Scientist: The starting design is a nanobody against a PASTA domain-containing protein from Mycolicibacterium.

Target: MCVNAVACSSSEPPAEEPGFVMPSLVGQYWTDAYPELVNEGWSGTLEKLPSSAAGPENSNRIIMQDPPAGTRIDSETVITLRFGA

Starting nanobody: QVQLQESGGGLVQAGGSLRLSCTTSGLDISFYLLSWFRQAPGEEREFVGAILGGPRWTDYADSVKGRFTISRDNAKNTFYLQMNSLKTEDTAVYYCAASRKLGSYDEDSYDYWGQGTQVTVSS

Here is the predicted structure of the unmutated complex.
Amino acid sequence: MCVNAVACSSSEPPAEEPGFVMPSLVGQYWTDAYPELVNEGWSGTLEKLPSSAAGPENSNRIIMQDPPAGTRIDSETVITLRFGA
Amino acid sequence: QVQLQESGGGLVQAGGSLRLSCTTSGLDISFYLLSWFRQAPGEEREFVGAILGGPRWTDYADSVKGRFTISRDNAKNTFYLQMNSLKTEDTAVYYCAASRKLGSYDEDSYDYWGQGTQVTVSS
Repeated sequence: MCVNAVACSSSEPPAEEPGFVMPSLVGQYWTDAYPELVNEGWSGTLEKLPSSAAGPENSNRIIMQDPPAGTRIDSETVITLRFGA
Repeated sequence: QVQLQESGGGLVQAGGSLRLSCTTSGLDISFYLLSWFRQAPGEEREFVGAILGGPRWTDYADSVKGRFTISRDNAKNTFYLQMNSLKTEDTAVYYCAASRKLGSYDEDSYDYWGQGTQVTVSS
């Protein structure tokens, strides 16, 4: 219902939600994560942080991602990843 | 069988330019970290730079930043090293390499290597 003083100043057009949901990548290898991102439509820039020691079980796995899983992203979103060394 | 083959090496005068190519077969470079290394006589092999085959990202050793550029042509499964403002200390055998591991640039992390191409920079 329209309820504000500007008489439904709902000037929002119908939303066209571009993009897709950021998947959960932490714990994955690049060779699994990258195809998943491409299948969602991502073609943006990767910002790869310096790797960090994270124990042998995390060697070469993603240990941090930004945006977090569940975030709405689009094809041009900059994705930041850190890998275990 | 995966194969990487360097080409474009040779003799060039200091201050000159040279472009190396790495032609690959048996792999889709889109999914790999693609790198150049070099080894001068009596030295250990050293990292020169890298490009990711898929997303936009590159990295370079400090000694070559601003002078060397890595690029790729995924349709040809080929990546390149453009070397400008060459110095005699750039003289080395240059190797291309590919890895599925993004955690380090250690030689042991790379799955595939080329045979090397000699670059000689004369003064």

Numbering runs sequentially along each chain, with no antibody scheme. How does it sit?

Colleague: All three binder loops take part. In CDR1, F31 rests on the target's helical Y34 and P35. In CDR2, P55 nestles among target W30, Y34, W42 and L46, R56 hydrogen-bonds to the strand at T45 and L46, and W57 lies against K48. In CDR3, R100 meets target T31, K101 meets N60, and L102 fits against W30, K48 and F83. The backbone of L102 bonds to K48, and that of G103 to S51 and N60. Every structure and outcome here is computed, with no experimental confirmation.

Scientist: The first round swaps L52F in CDR2 and L102F in CDR3. Does that tend to improve or spoil binding?

Colleague: It is predicted to spoil it. Binder L52 only grazes target W30 and L46, whereas F52 presses on both and on K48. But F102, while keeping W30 and F83, loses leucine's packing and backbone bond with K48. Either swap could be responsible.

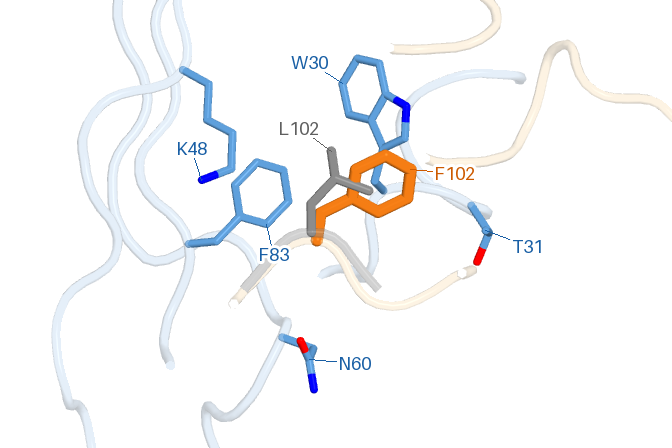
L102F near target W30, K48 and F83, with the old side chain gray, the new one orange and target residues blue. Throughout, dashed lines are the polar contacts of just the one model drawn; only those that persist from model to model count as bonds in the text.

Scientist: Does G103F, in CDR3, enhance affinity over the baseline?

Colleague: No, predicted affinity is greatly diminished. Glycine's backbone bonds to target S51 and N60, and with phenylalanine there is no reliable docking. The loop may need glycine's small size or unusual backbone freedom.

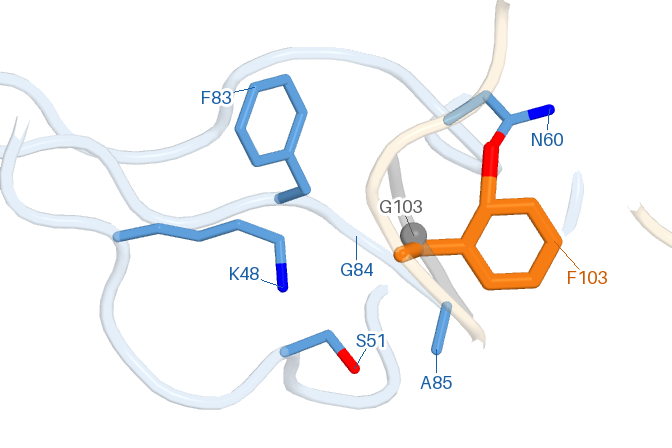
G103F near target K48, S51, N60 and F83.

Scientist: Do G54M and R56L in CDR2, with L102P, weaken or strengthen the association?

Colleague: They weaken it sharply in the model. Binder G54 brushes target Y34, R56 bonds to T45 and L46, and L102 sits against W30, K48 and F83. The variant has no trustworthy placement, so its contacts can't identify a cause.

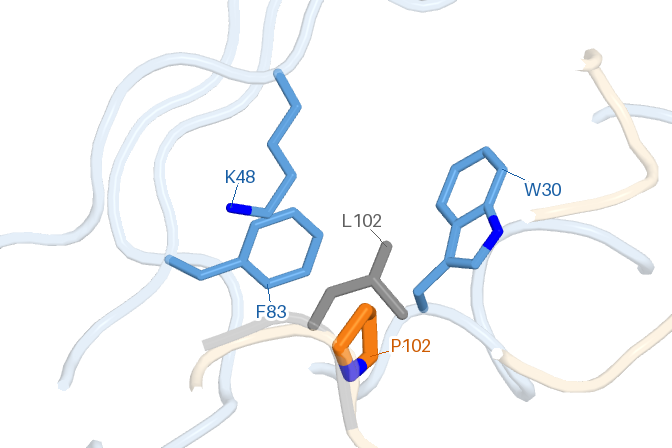
L102P near target W30, K48 and F83.

Scientist: Characterise the outcome of S109N, in CDR3.

Colleague: Improved predicted binding, making this the baseline. Serine has no steady target contact, while the longer asparagine just reaches target N60, where its amide could find a polar partner. Binder L52 also settles against target W30, so the benefit may be partly indirect.

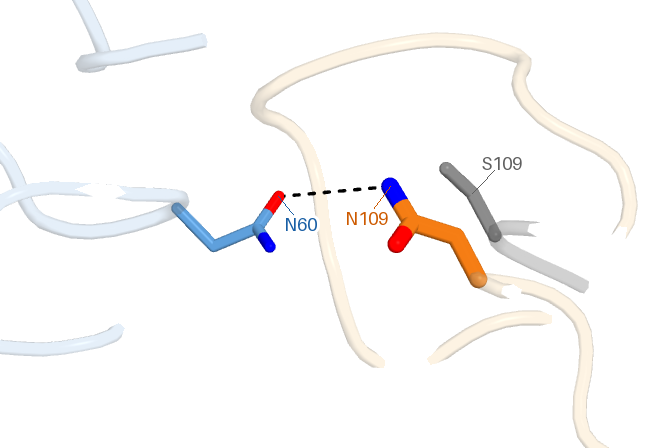
S109N near target N60.

Scientist: Would P55L with W57Y, both in CDR2, bind more weakly or more strongly?

Colleague: Far more weakly, by prediction, with no dependable pose. Proline's compact ring sits in the greasy patch of target W30, Y34, W42 and L46, and tryptophan covers K48. Losing proline could loosen the loop, but the swaps aren't separated.

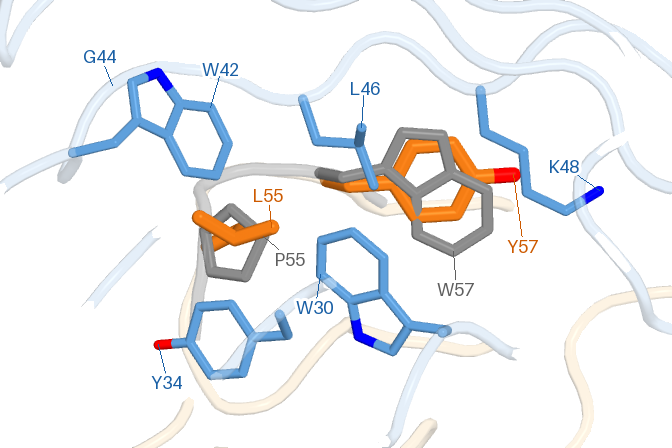
P55L and W57Y near target W30, Y34, W42, L46 and K48.

Scientist: Does F31S, in CDR1, help or hurt?

Colleague: Neither, it seems, in the prediction, so F31 stays. Its ring lies on target Y34 and P35, while serine only skims those, W30 and T31. That packing apparently contributes little.

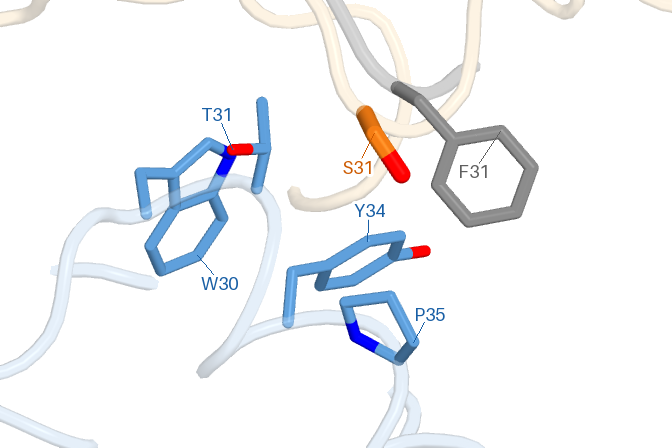
F31S near target W30, T31, Y34 and P35.

Scientist: Is affinity enhanced by W57F?

Colleague: No, it is computed to be comparable, and the baseline stands. Both rings lie against target K48, so the smaller one seems sufficient for lysine's hydrocarbon stretch.

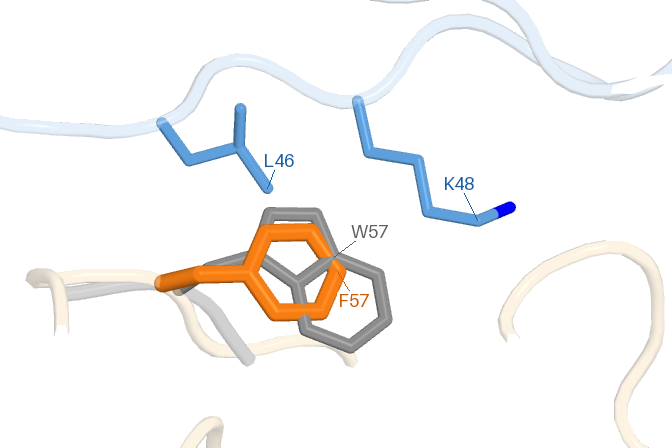
W57F near target L46 and K48.

Scientist: Do G54F, R100N and K101Y strengthen or weaken the association?

Colleague: They are expected to weaken it greatly. Binder F54 spreads over target Y34, V38 and S43, N100 keeps T31, and Y101 adds Y29 to N60. Yet binder P55 loses Y34, and R56 loses its bond to T45. The new bulk may displace CDR2, though no single swap can be blamed.

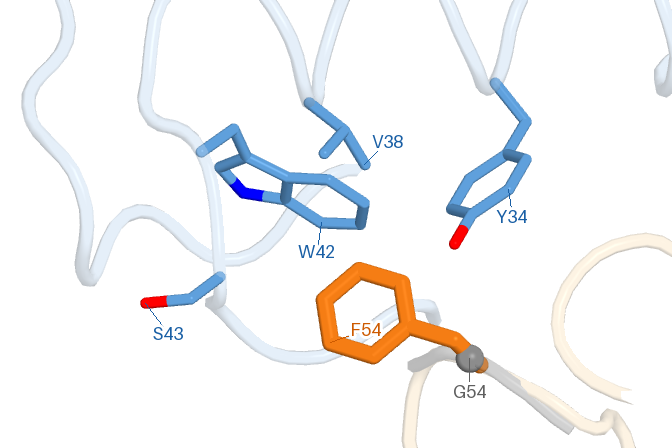
G54F near target Y34, V38, W42 and S43.

Scientist: What is the outcome of L102Y?

Colleague: Severely impaired binding, in the model. Tyrosine keeps target W30 and F83 and makes backbone bonds to K48 and N60. However, it stops packing against K48, and binder L52 slips off W30. A flat ring probably fits this site less well than branched leucine.

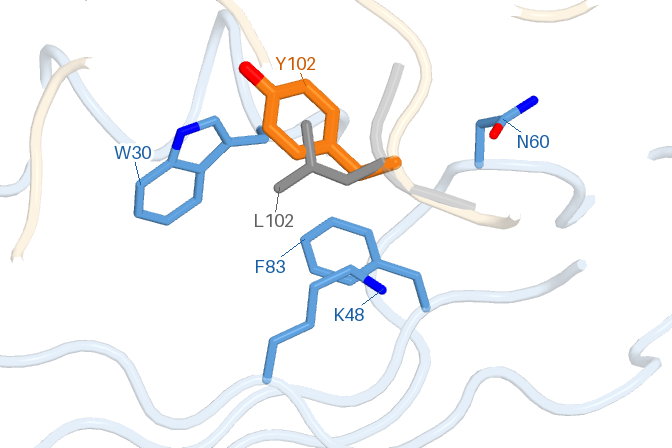
L102Y near target W30, K48, N60 and F83.

Scientist: Would R100K with K101L bind more weakly or more strongly?

Colleague: More strongly, the prediction says, and both enter the baseline. Binder K100 meets target T31 as arginine did. L101 keeps N60 and adds Y29, an aromatic surface that plausibly suits leucine, though the credit belongs to the pair.

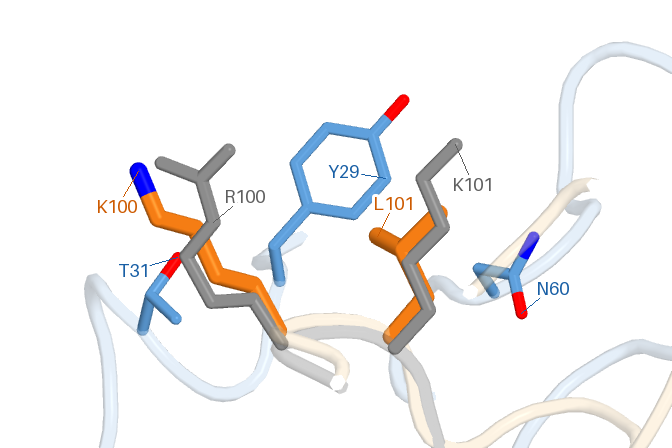
K101L and R100K near target Y29, T31 and N60.

Scientist: Do R56L, L101F and L102P improve or spoil binding?

Colleague: They spoil it, by prediction. Binder R56 only grazes target L46 in this baseline, and L56 pairs backbones with it. F101 and P102 keep their predecessors' contacts. But binder G103 and N109, both hydrogen-bonded to target N60 in the baseline, lose those bonds, perhaps because CDR3 shifts.

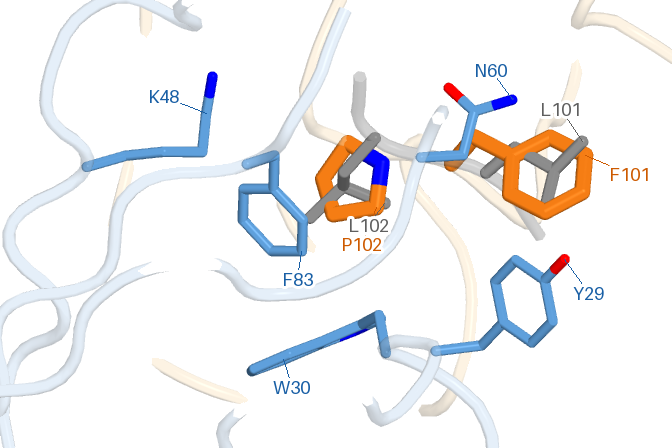
L102P and L101F near target Y29, W30, K48, N60 and F83.

Scientist: Does combining S30R in CDR1 with L102F and N109S enhance affinity?

Colleague: No, modelled affinity falls steeply. Binder position 30 hardly reaches target Y34 with either side chain. F102 adds L46 but loses the backbone bond to K48, and S109 gives up the bond to N60. Both CDR3 swaps are plausible causes.

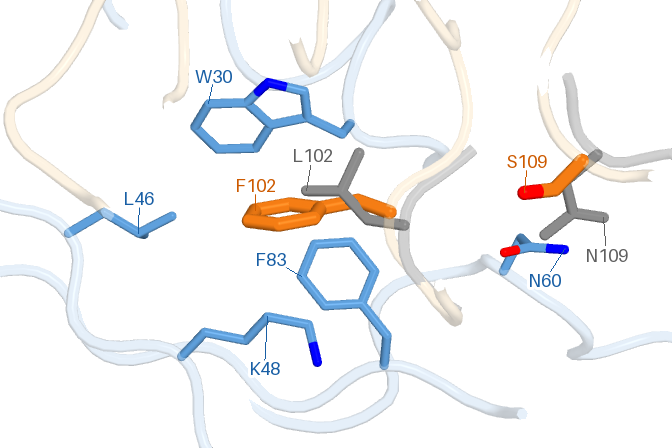
L102F and N109S near target W30, L46, K48, N60 and F83.

Scientist: Do K100F and L101H weaken or strengthen the association?

Colleague: They weaken it in the prediction. Binder position 100 still meets target T31, and 101 still meets Y29 and N60, so the contacts don't explain the loss.

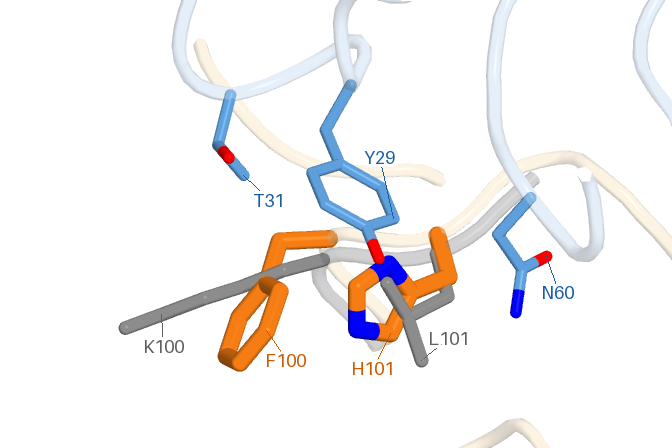
L101H and K100F near target Y29, T31 and N60.

Scientist: Characterise L52E.

Colleague: Greatly impaired predicted binding. Leucine only brushes target W30 and L46 here, while glutamate lies against W30 and hydrogen-bonds to it. Binder R56 also gains G44 and T45. But binder G103 and N109 both let go of target N60, which may outweigh those gains.

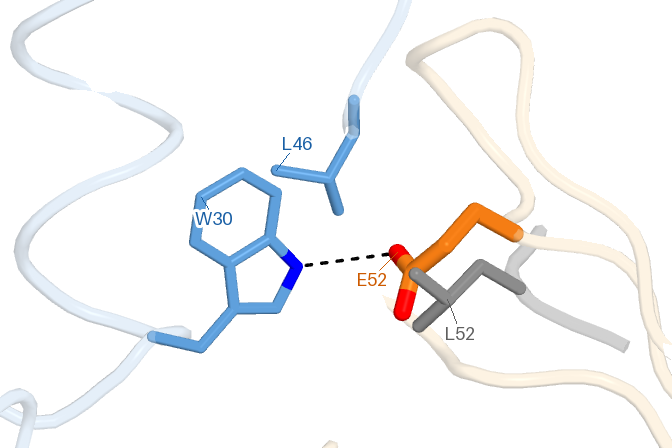
L52E near target W30 and L46.

Scientist: Would L102F alone be weaker or stronger?

Colleague: Much weaker, as modelled. The ring still touches target W30, K48 and F83, but the backbone bond to K48 goes. Tyrosine kept that bond and also fared badly, so aromatic bulk is the likelier shared problem.

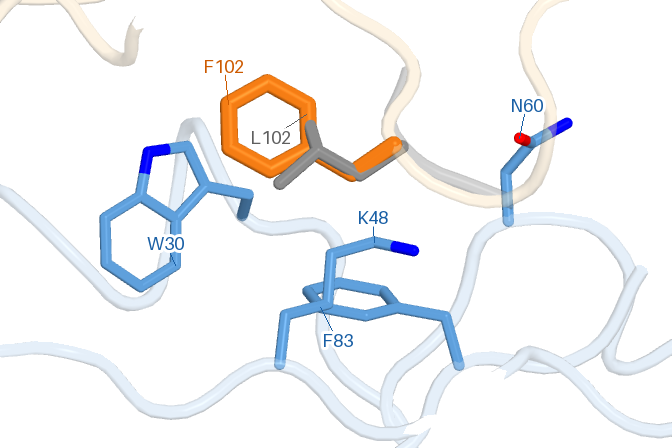
L102F near target W30, K48, N60 and F83.

Scientist: Do L52E and W57F, with S104N in CDR3, improve or spoil binding?

Colleague: They are predicted to improve it, and all three join the baseline. Binder E52 bonds to target W30, F57 covers L46 as well as K48, and R56 gains G44 and T45. N104 bonds to N60 through both backbone and side chain, where serine scarcely reached. That comes despite binder P55 leaving W30, L102 losing its bond to K48, and G103 losing S51.

L52E alone was strongly unfavorable, and W57F was neutral on an earlier baseline. N104 may supply the hold on N60 that L52E disturbed, but it is never tried alone.

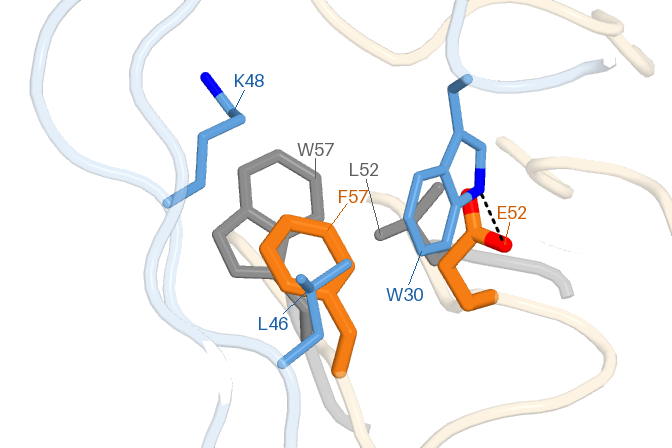
W57F and L52E near target W30, L46 and K48.

Scientist: Does D59G in CDR2, with L101F and G103F, enhance affinity?

Colleague: No, predicted affinity drops sharply, and the docking is uncertain. In the baseline, binder D59 skims target K48, L101 meets Y29 and N60, and G103's backbone bonds to K48. G103F was similarly damaging alone, making it the leading suspect.

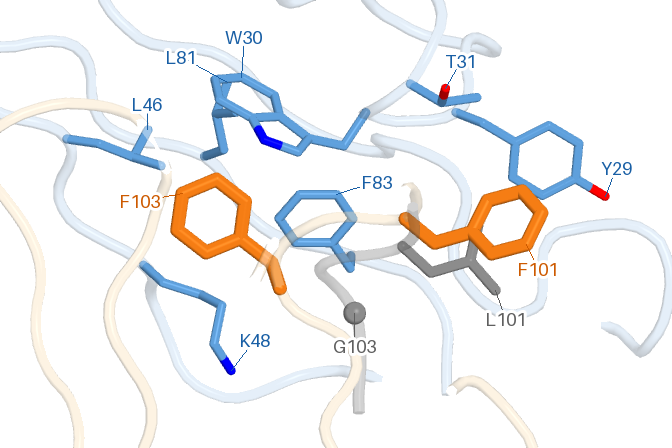
G103F and L101F, laid onto the earlier design's pose, near target Y29, W30, K48 and F83.

Scientist: Do L101K, N104S and N109E weaken or strengthen the association?

Colleague: They greatly weaken it in the model. Binder K101 leaves target Y29 and only brushes N60, while S104 and E109 lose the asparagines' bonds to N60. Binder P55 regains W30 and G103 regains S51, but that apparently cannot replace the grip around N60.

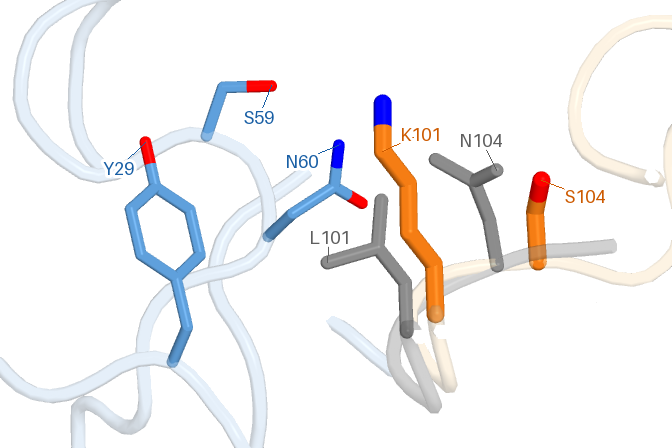
N104S and L101K near target Y29, S59 and N60.

Scientist: How do D59W, G103Q and N104T come out?

Colleague: With heavily impaired predicted binding and no credible pose. The swaps enlarge binder position 59 beside target K48, replace the glycine bonded to K48, and remove an amide bonded to N60. Their effects can't be separated, though losing G103 again accompanies uncertain docking.

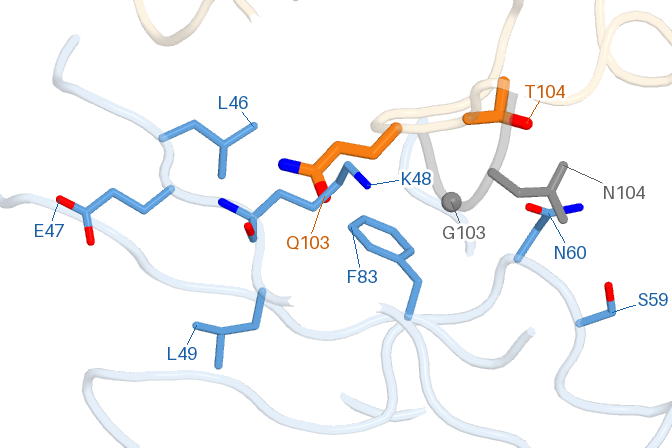
G103Q and N104T, laid onto the earlier design's pose, near target K48, S59, N60 and F83.

Scientist: Which design is best overall?

Colleague: The one carrying L52E, W57F, R100K, K101L, S104N and S109N. It has a confidently modelled interface and is predicted to bind far better than the start.

Final nanobody: QVQLQESGGGLVQAGGSLRLSCTTSGLDISFYLLSWFRQAPGEEREFVGAIEGGPRFTDYADSVKGRFTISRDNAKNTFYLQMNSLKTEDTAVYYCAASKLLGNYDEDNYDYWGQGTQVTVSS

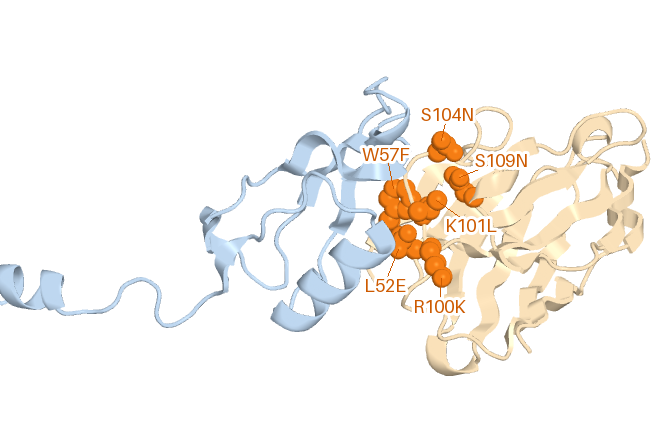
The whole final complex, with the target pale blue, the binder pale orange and side chains that differ from the start as orange spheres.

Scientist: What does this target want from a binder?

Colleague: The predictions favor compact hydrophobic packing flanked by hydrogen bonds. In CDR3, that means leucine at 102 against target W30, L46, K48 and F83, and glycine at 103. They favor asparagines at 104 and 109 bonding to target N60, and the pair K100 and L101 against T31 and Y29.

In CDR2, the best model keeps P55 against target Y34, W42 and L46, with an aromatic ring at 57 over K48. Binder R56 runs along target S43 to L46 and forms a salt bridge with E76. Binder F31 appears less important.

The predictions argue against aromatic rings at 102, replacing G103, and giving up the bonds to target N60. Glutamate at 52 is favored only alongside F57 and N104, so a new contact is best judged by what happens to the rest of the interface.